A binder for this site has to cover exposed nonpolar side chains, on strands and a neighbouring helix, while also accommodating the charged residues and loops around them. Burying hydrocarbon is generally favorable, whereas burying a polar group costs it the water it would otherwise bond with. The target is an MmcB family DNA repair protein from Rhodobacterales, possibly one domain of it, and the binder is a 66-residue miniprotein. Nothing here is measured in a lab: every structure and every effect comes from computer prediction.

Target sequence: MNNLSLKLQAGQLLARGVCRHLLTHNFTSLEEFTPERGKRVDVMAIGPKGEIWVIECKSGREDFRSDHKWRGYLEWCNRFFWAVDDMFPLELLPEDTGLIIADSYGAEVV

Starting binder sequence: NRRRRRREEYARNQNPEVTREIFEEAGFSASEEPSEEEIEEMRELLREYGFSSPRAKIFVEAYRRQ

Predicted complex (target, then binder):
């Protein structure tokens, strides 16, 4: 098993916990949704009042080269969140974005 | 008129319940997997109710996955 495979599995477990938590709040979640060619979202969730959340799950440090890449998702959503585990270095995350702390069983919106 | 007011009301309340009502009134079955042609028809229908193209795609997919 290589490092890429392990990282993909870790991110998928975060998405699972996020989706399980959101279900208890009457969200409908879509994992690995592709709203348009070349753009795949880890979790796209629809709240009971129609609010759209985009959640990107990060399991390690290497994925923060994006220079406001997440701003391109705002046309599809009302809120954008990072989902990370409780050991993730939070100082790496952009300011002014949402935060979810998750594991494979659930999540907490901060 | 009533048709315009309904569309404006649904446009303000774009949620899963309204989506279900729109599709049921149009005769789409929740129990059958829609064809690719029917999926595009559902997206077009939501756009008539004021959903943006991205929102129509998201809401149709959410309806299908339930």
């Amino acid at each position: 098993m290589n490092n890429l495979s392990l990282k993909l599995q870790a991110g998928q477990l975060l998405a699972r916990g996020v989706c399980r938590h959101l279900l208890t709040h009457n969200f409908t979640s879509l994992e690995e949704f592709t709203p348009e060619r070349g753009k795949r979202v880890d979790v796209m969730a629809i709240g009971p009042k129609g609010e759209i959340w985009v959640i990107e799950c990060k399991s390690g440090r290497e994925d923060f080269r994006s220079d406001h890449k997440w701003r391109g998702y705002l046309e599809w959503c009302n809120r954008f969140f990072w989902a990370v585990d409780d050991m993730f270095p939070l100082e790496l995350l952009p300011e002014d974005t949402g935060l979810i702390i998750a594991d494979s069983y659930g999540a907490e919106v901060v | 008129n009533r048709r315009r007011r309904r569309r404006e009301e649904y446009a303000r309340n774009q949620n899963p319940e309204v989506t279900r009502e729109i599709f049921e009134e149009a005769g789409f079955s929740a129990s059958e997997e829609p064809s690719e042609e029917e999926i595009e028809e559902m997206r077009e229908l939501l756009r008539e109710y004021g959903f943006s193209s991205p929102r129509a795609k998201i809401f149709v997919e959410a309806y299908r996955r339930q």

The binder starts out touching the target through its fourth helix and through Asn15 and Pro16, where a loop enters its second helix. All mutations are in the binder, and each mutant is compared with the baseline, the best design up to that point.

Q: What happens on changing glutamine 14 to asparagine?

A: Gln14 lies in a binder loop and only grazes the target's Lys49 and Gly50. Predicted affinity falls sharply, and the starting design remains the baseline. The mutant has no reliable modelled pose. Asparagine keeps the amide and is just one carbon shorter, so such faint contacts do not explain so large a loss.

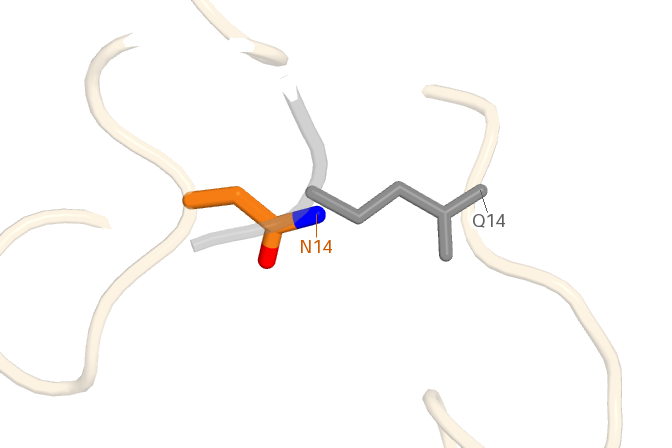
Glutamine 14 to asparagine, with the old side chain gray and the new one orange; target residues, blue in these close-ups, are too distant to appear here. Here and below, any dashes link polar atoms that lie close in one sampled model; only those that persist from model to model count as bonds in the text.

Q: What about glutamine 14 to phenylalanine?

A: An aromatic ring replaces the amide at the fringe of the target's Lys49 and Gly50. The mutation lowers predicted affinity and is dropped. Its placement on the target is uncertain, so there is no evidence that the ring finds anything to cover.

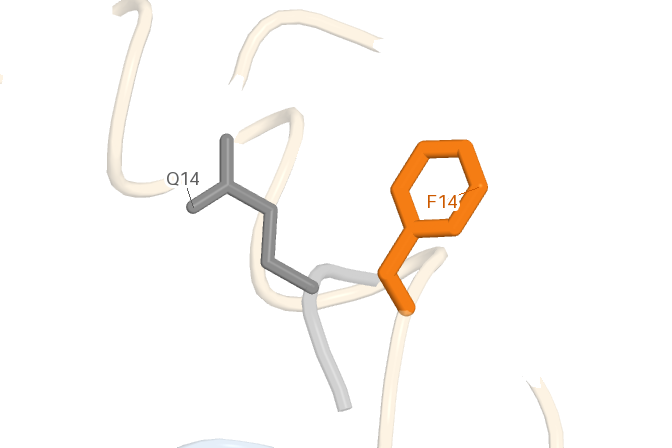
Glutamine 14 to phenylalanine, with no target residue near enough to draw.

Q: How does the binder respond to glutamate 61 to arginine?

A: Glu61, on the fourth helix, rests against the target's Leu30 and Phe33. With its charge reversed, predicted affinity falls, so glutamate stays. No dependable pose emerges. Glutamate's two methylene groups can lie against nonpolar neighbours while its tip stays in water, and arginine may fit that arrangement less well.

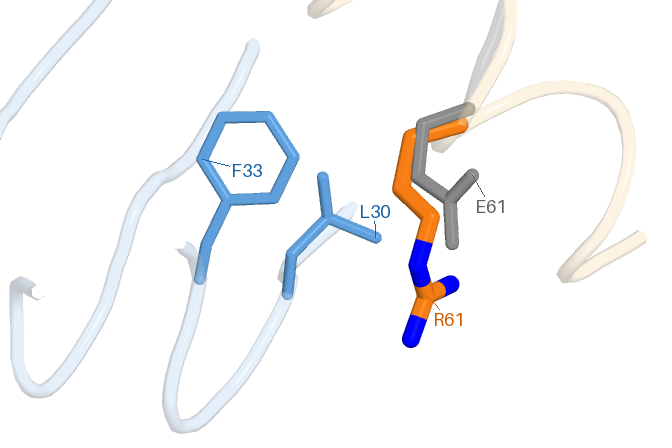
Glutamate 61 to arginine, beside the target's Leu30 and Phe33.

Q: And glutamate 61 to lysine?

A: The same contact with the target's Leu30 and Phe33 passes to a slimmer positive side chain. Again predicted affinity falls, the pose is uncertain and the baseline stands. Both replacements alter length as well as charge, so they cannot tell us which matters.

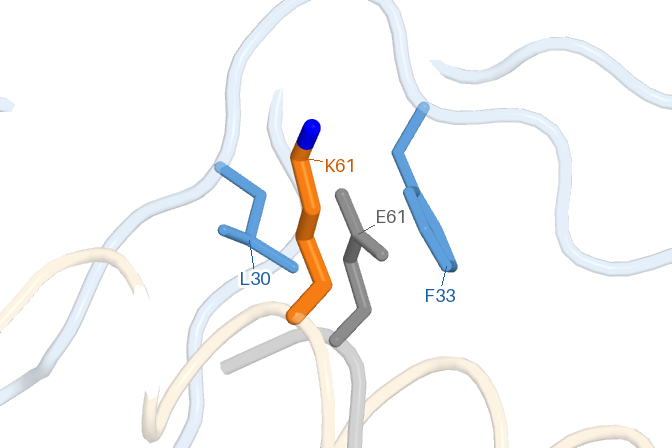
Glutamate 61 to lysine, with target residues Leu30 and Phe33.

Q: What follows from proline 16 to aspartate?

A: Pro16, at the start of the second helix, leans on the target's Ile46. The result is a fall in predicted affinity, and proline is retained. Aspartate forms a hydrogen bond to the target's Thr28 but gives up the Ile46 contact. That bond probably does not make up for losing a rigid, nonpolar ring.

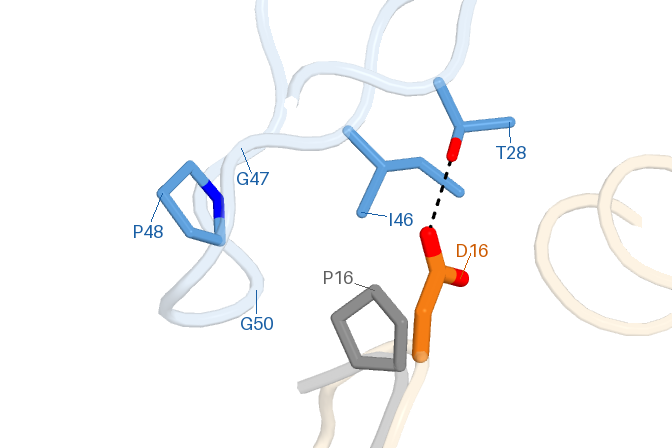
Proline 16 to aspartate, among the target's Thr28, Ile46, Gly47, Pro48 and Gly50.

Q: What does glutamine 14 to histidine do?

A: A polar ring takes over glutamine's glancing contact with the target's Lys49 and Gly50. Predicted affinity falls steeply, leaving the baseline unchanged. The mutant cannot be placed with confidence, and the ability to form hydrogen bonds is evidently not enough to stand in for glutamine.

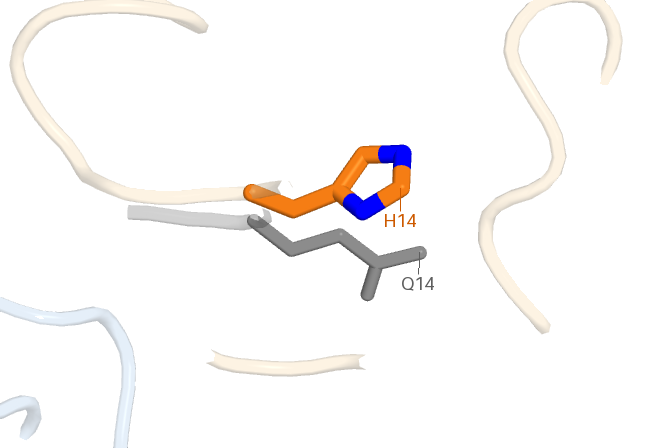
Glutamine 14 to histidine, with no target residue within drawing range.

Q: How does glutamine 14 to proline fare?

A: This mutation constrains the binder's backbone where Gln14 brushes the target's Lys49 and Gly50. Predicted affinity falls, no trustworthy pose is found, and glutamine stays. With amide, aromatic and cyclic replacements all doing worse, Gln14 may help shape the loop that presents the binder's next two residues, though its target contacts cannot establish that.

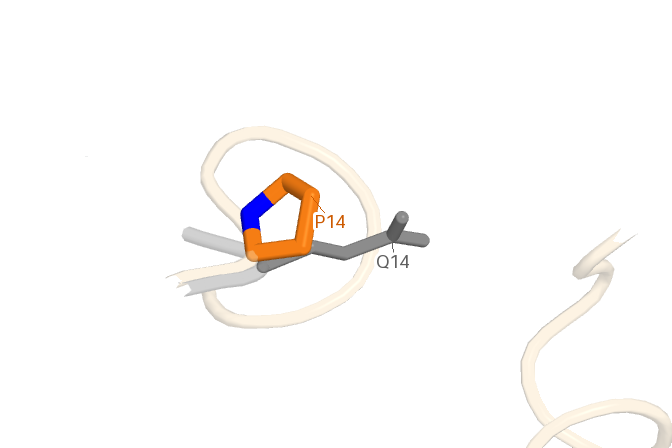
Proline replacing glutamine 14, with no target residue close enough to show.

Q: What is the effect of isoleucine 58 to tyrosine?

A: Ile58 sits at the centre of the interface, on the fourth helix, against the target's Phe33, Met44, Ile46 and Ile52. Tyrosine brings predicted affinity down and is not kept. The pose becomes uncertain. A long, flat ring ending in a hydroxyl probably fits this nonpolar patch less well than a compact, branched hydrocarbon.

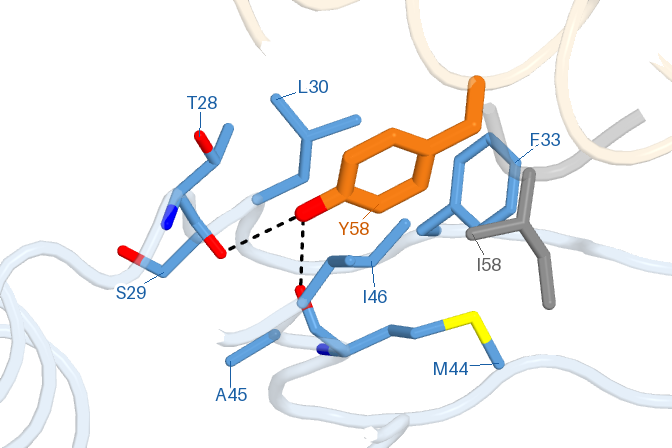
Isoleucine 58 to tyrosine, with the target's Leu30, Phe33, Met44, Ile46 and their neighbours.

Q: What comes of phenylalanine 59 to glutamate?

A: Phe59, next along the helix, covers the target's Ile46 and Gly50. There is a large fall in predicted affinity, so the baseline holds. No reliable pose remains. Glycine has no side chain and leaves room for a flat ring to approach closely, whereas a carboxylate there would probably shed water with little in return.

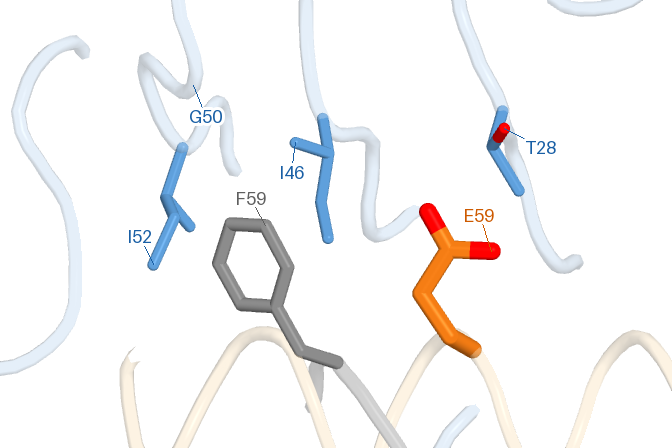
Phenylalanine 59 to glutamate, near the target's Thr28, Ile46, Gly50 and Ile52.

Q: What happens with asparagine 15 to serine?

A: Asn15, in the binder's loop, touches the target's Lys49. Predicted affinity rises, and this mutant becomes the baseline. Serine keeps the Lys49 contact, while elsewhere the binder's Lys57 gains one with the target's Trp76. The smaller side chain may let the binder settle a little differently, although the local contacts alone do not explain the gain.

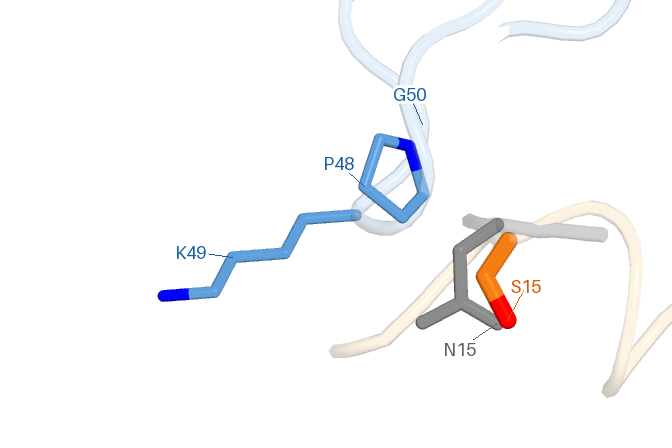
Asparagine 15 to serine, beside the target's Pro48, Lys49 and Gly50.

Q: How about phenylalanine 59 to lysine?

A: In the Ser15 baseline, Phe59 lies against the target's Ile46, Gly50 and Ile52. Predicted affinity falls a long way, and phenylalanine is retained. As with glutamate, the pose is unreliable. Since either charge does so poorly, the likely trouble is putting a charged group on a nonpolar surface in place of the ring.

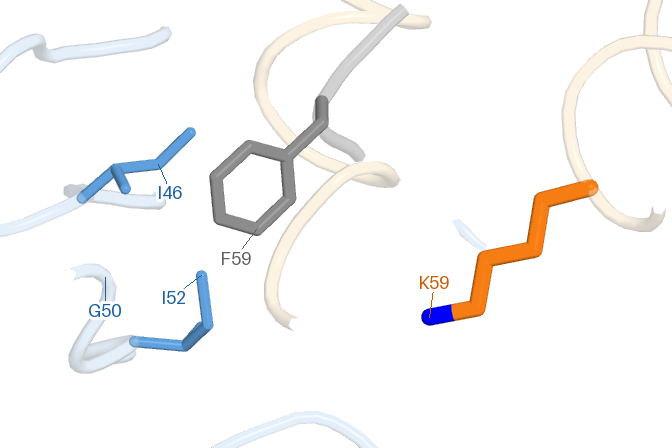
Phenylalanine 59 to lysine, laid onto the earlier design's pose, with the target's Ile46, Gly50 and Ile52.

Q: What results from lysine 57 to isoleucine?

A: Lys57, on the fourth helix, touches the target's Pro35 and Trp76 and donates a hydrogen bond to the Pro35 backbone. Predicted affinity rises, so Ile57 joins Ser15 in the baseline. Isoleucine contacts both rings but cannot make the hydrogen bond. The binder's Ile58 also loses the target's Phe33, and the binder's Ala62 loses the target's Leu30. Branched hydrocarbon against proline and tryptophan is apparently worth more than those interactions, perhaps because an exposed hydrogen bond must compete with water.

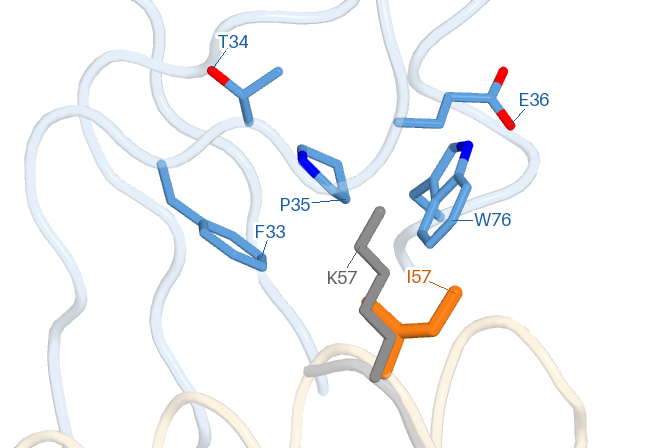
Lysine 57 to isoleucine, with the target's Phe33, Thr34, Pro35, Glu36 and Trp76.

Q: What does phenylalanine 59 to histidine change?

A: The ring covering the target's Ile46, Gly50 and Ile52 becomes smaller and more polar. Predicted affinity falls, and the mutation is set aside. Of those three residues, histidine reaches only Ile46. Elsewhere the binder's Arg55 gains a contact with the target's Ile52 and a hydrogen bond to its Asn78, and the binder's Ala62 regains the target's Leu30, without offsetting the loss. Taken with the charged mutants, this suggests that position 59 needs broad nonpolar coverage.

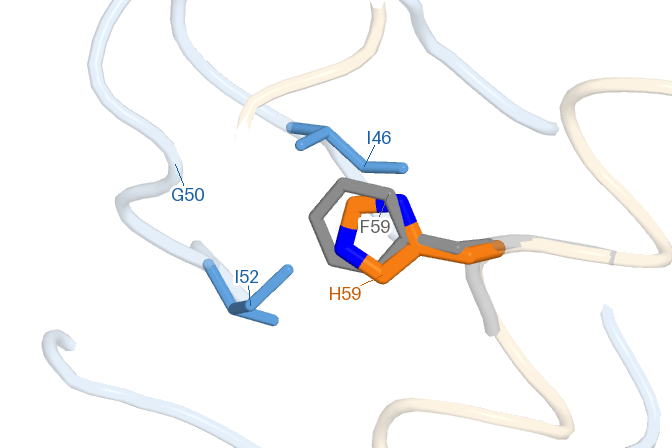
Phenylalanine 59 to histidine, facing the target's Ile46, Gly50 and Ile52.

Q: What is the effect of proline 54 to lysine?

A: Pro54, early in the fourth helix, contacts the target's Trp76. Lysine raises predicted affinity and is carried forward with Ser15 and Ile57. It keeps the Trp76 contact and extends to the target's Glu75. The added reach probably helps. The opposite charges may also attract, but no salt bridge is evident.

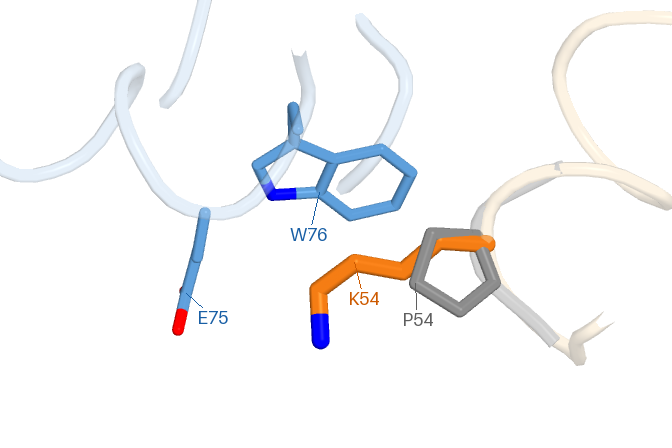
Proline 54 to lysine, next to the target's Glu75 and Trp76.

Q: How does glutamate 61 to aspartate turn out?

A: The side chain against the target's Leu30 and Phe33 keeps its charge and loses one carbon. Down goes predicted affinity, so Glu61 stays. Aspartate touches Phe33 but no longer Leu30, while the binder's Ile58 recovers its Phe33 contact. Negative charge alone is therefore insufficient. Since the longer, positive residues also did worse, glutamate's particular combination of reach and charge seems to suit this spot.

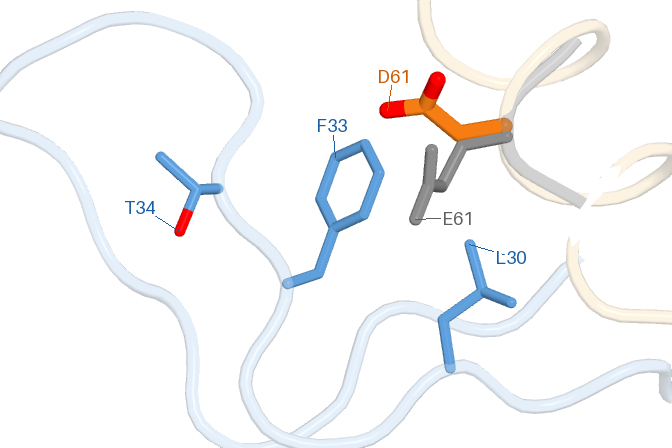
Glutamate 61 to aspartate, with the target's Leu30, Phe33 and Thr34.

Q: What about lysine 54 to histidine?

A: Lys54 spans the target's Glu75 and Trp76. Predicted affinity is essentially unchanged, and the baseline keeps lysine. Histidine touches both residues and adds a hydrogen bond to the Glu75 backbone, with no clear benefit. Because histidine is usually uncharged, reaching both residues probably matters more than carrying a full positive charge.

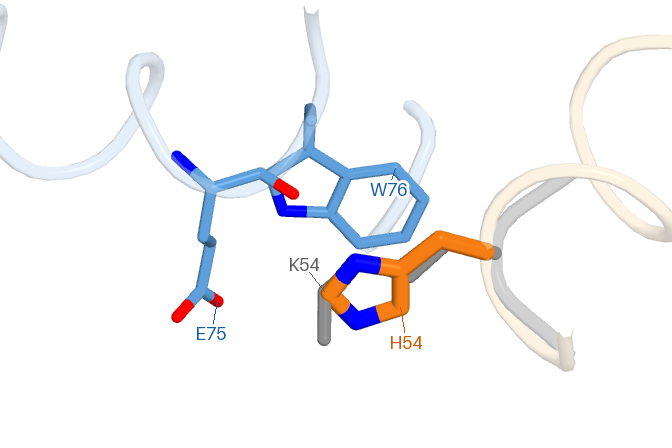
Lysine 54 to histidine, beside the target's Glu75 and Trp76.

Q: What happens on changing proline 16 to glutamine?

A: Pro16 still rests on the target's Ile46. Predicted affinity falls with glutamine, so proline stays. Yet glutamine bonds widely to the target, making hydrogen bonds to Thr28 and the backbones of Asn26, Ile46 and Gly47, plus a backbone-to-backbone bond with Pro48. It also lies against Ile46 and Gly47. Elsewhere, the binder's Arg65 loses its hydrogen bond to the target's Glu31 backbone. As with aspartate, the new bonds may not repay the loss of water and of proline's rigidity.

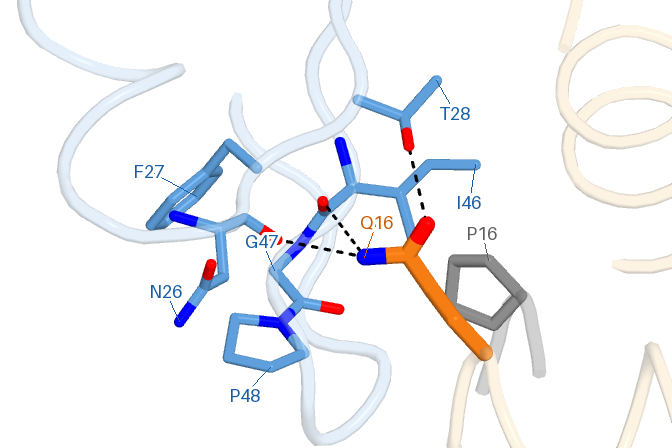
Proline 16 to glutamine, among the target's Asn26, Phe27, Thr28, Ile46, Gly47 and Pro48.

The best design carries three mutations: asparagine 15 to serine, lysine 57 to isoleucine and proline 54 to lysine. Its predicted affinity is far above that of the starting binder, and its interface is modelled with confidence.

Final binder sequence: NRRRRRREEYARNQSPEVTREIFEEAGFSASEEPSEEEIEEMRELLREYGFSSKRAIIFVEAYRRQ

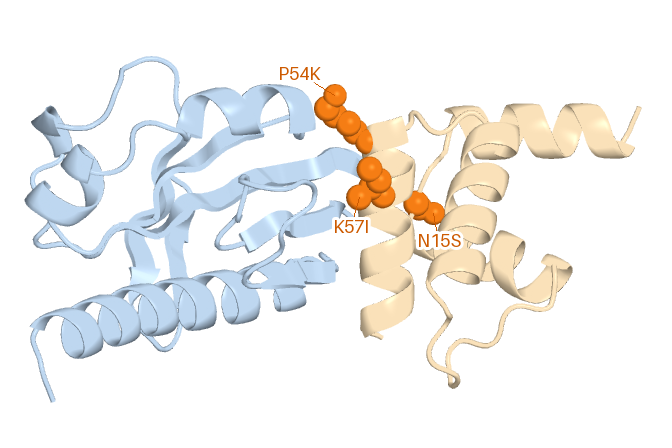
The final complex, with the target pale blue, the binder pale orange and the side chains that differ from the start as orange spheres.

For this target, the predictions favor a nonpolar core on the binder's fourth helix: branched Ile58 against the target's Met44, Ile46, Ile52 and Trp76, aromatic Phe59 over its Ile46, Gly50 and Ile52, and Ile57 against its Pro35 and Trp76. At the edges, they favor lysine or histidine at binder position 54, reaching the target's Glu75 and Trp76, and glutamate at 61, spanning its Leu30 and Phe33. The binder's Arg55 and Arg65 bond to the backbones of the target's Gly50 and Glu31 respectively, though neither arginine is tested by mutation.

In the binder's other contact region, the predictions favor glutamine at 14, a small serine at 15 beside the target's Lys49, and proline at 16 on its Ile46. They disfavor charged or polar residues at 59, tyrosine at 58, a shorter or positive side chain at 61, and trading Pro16 for extra hydrogen bonds.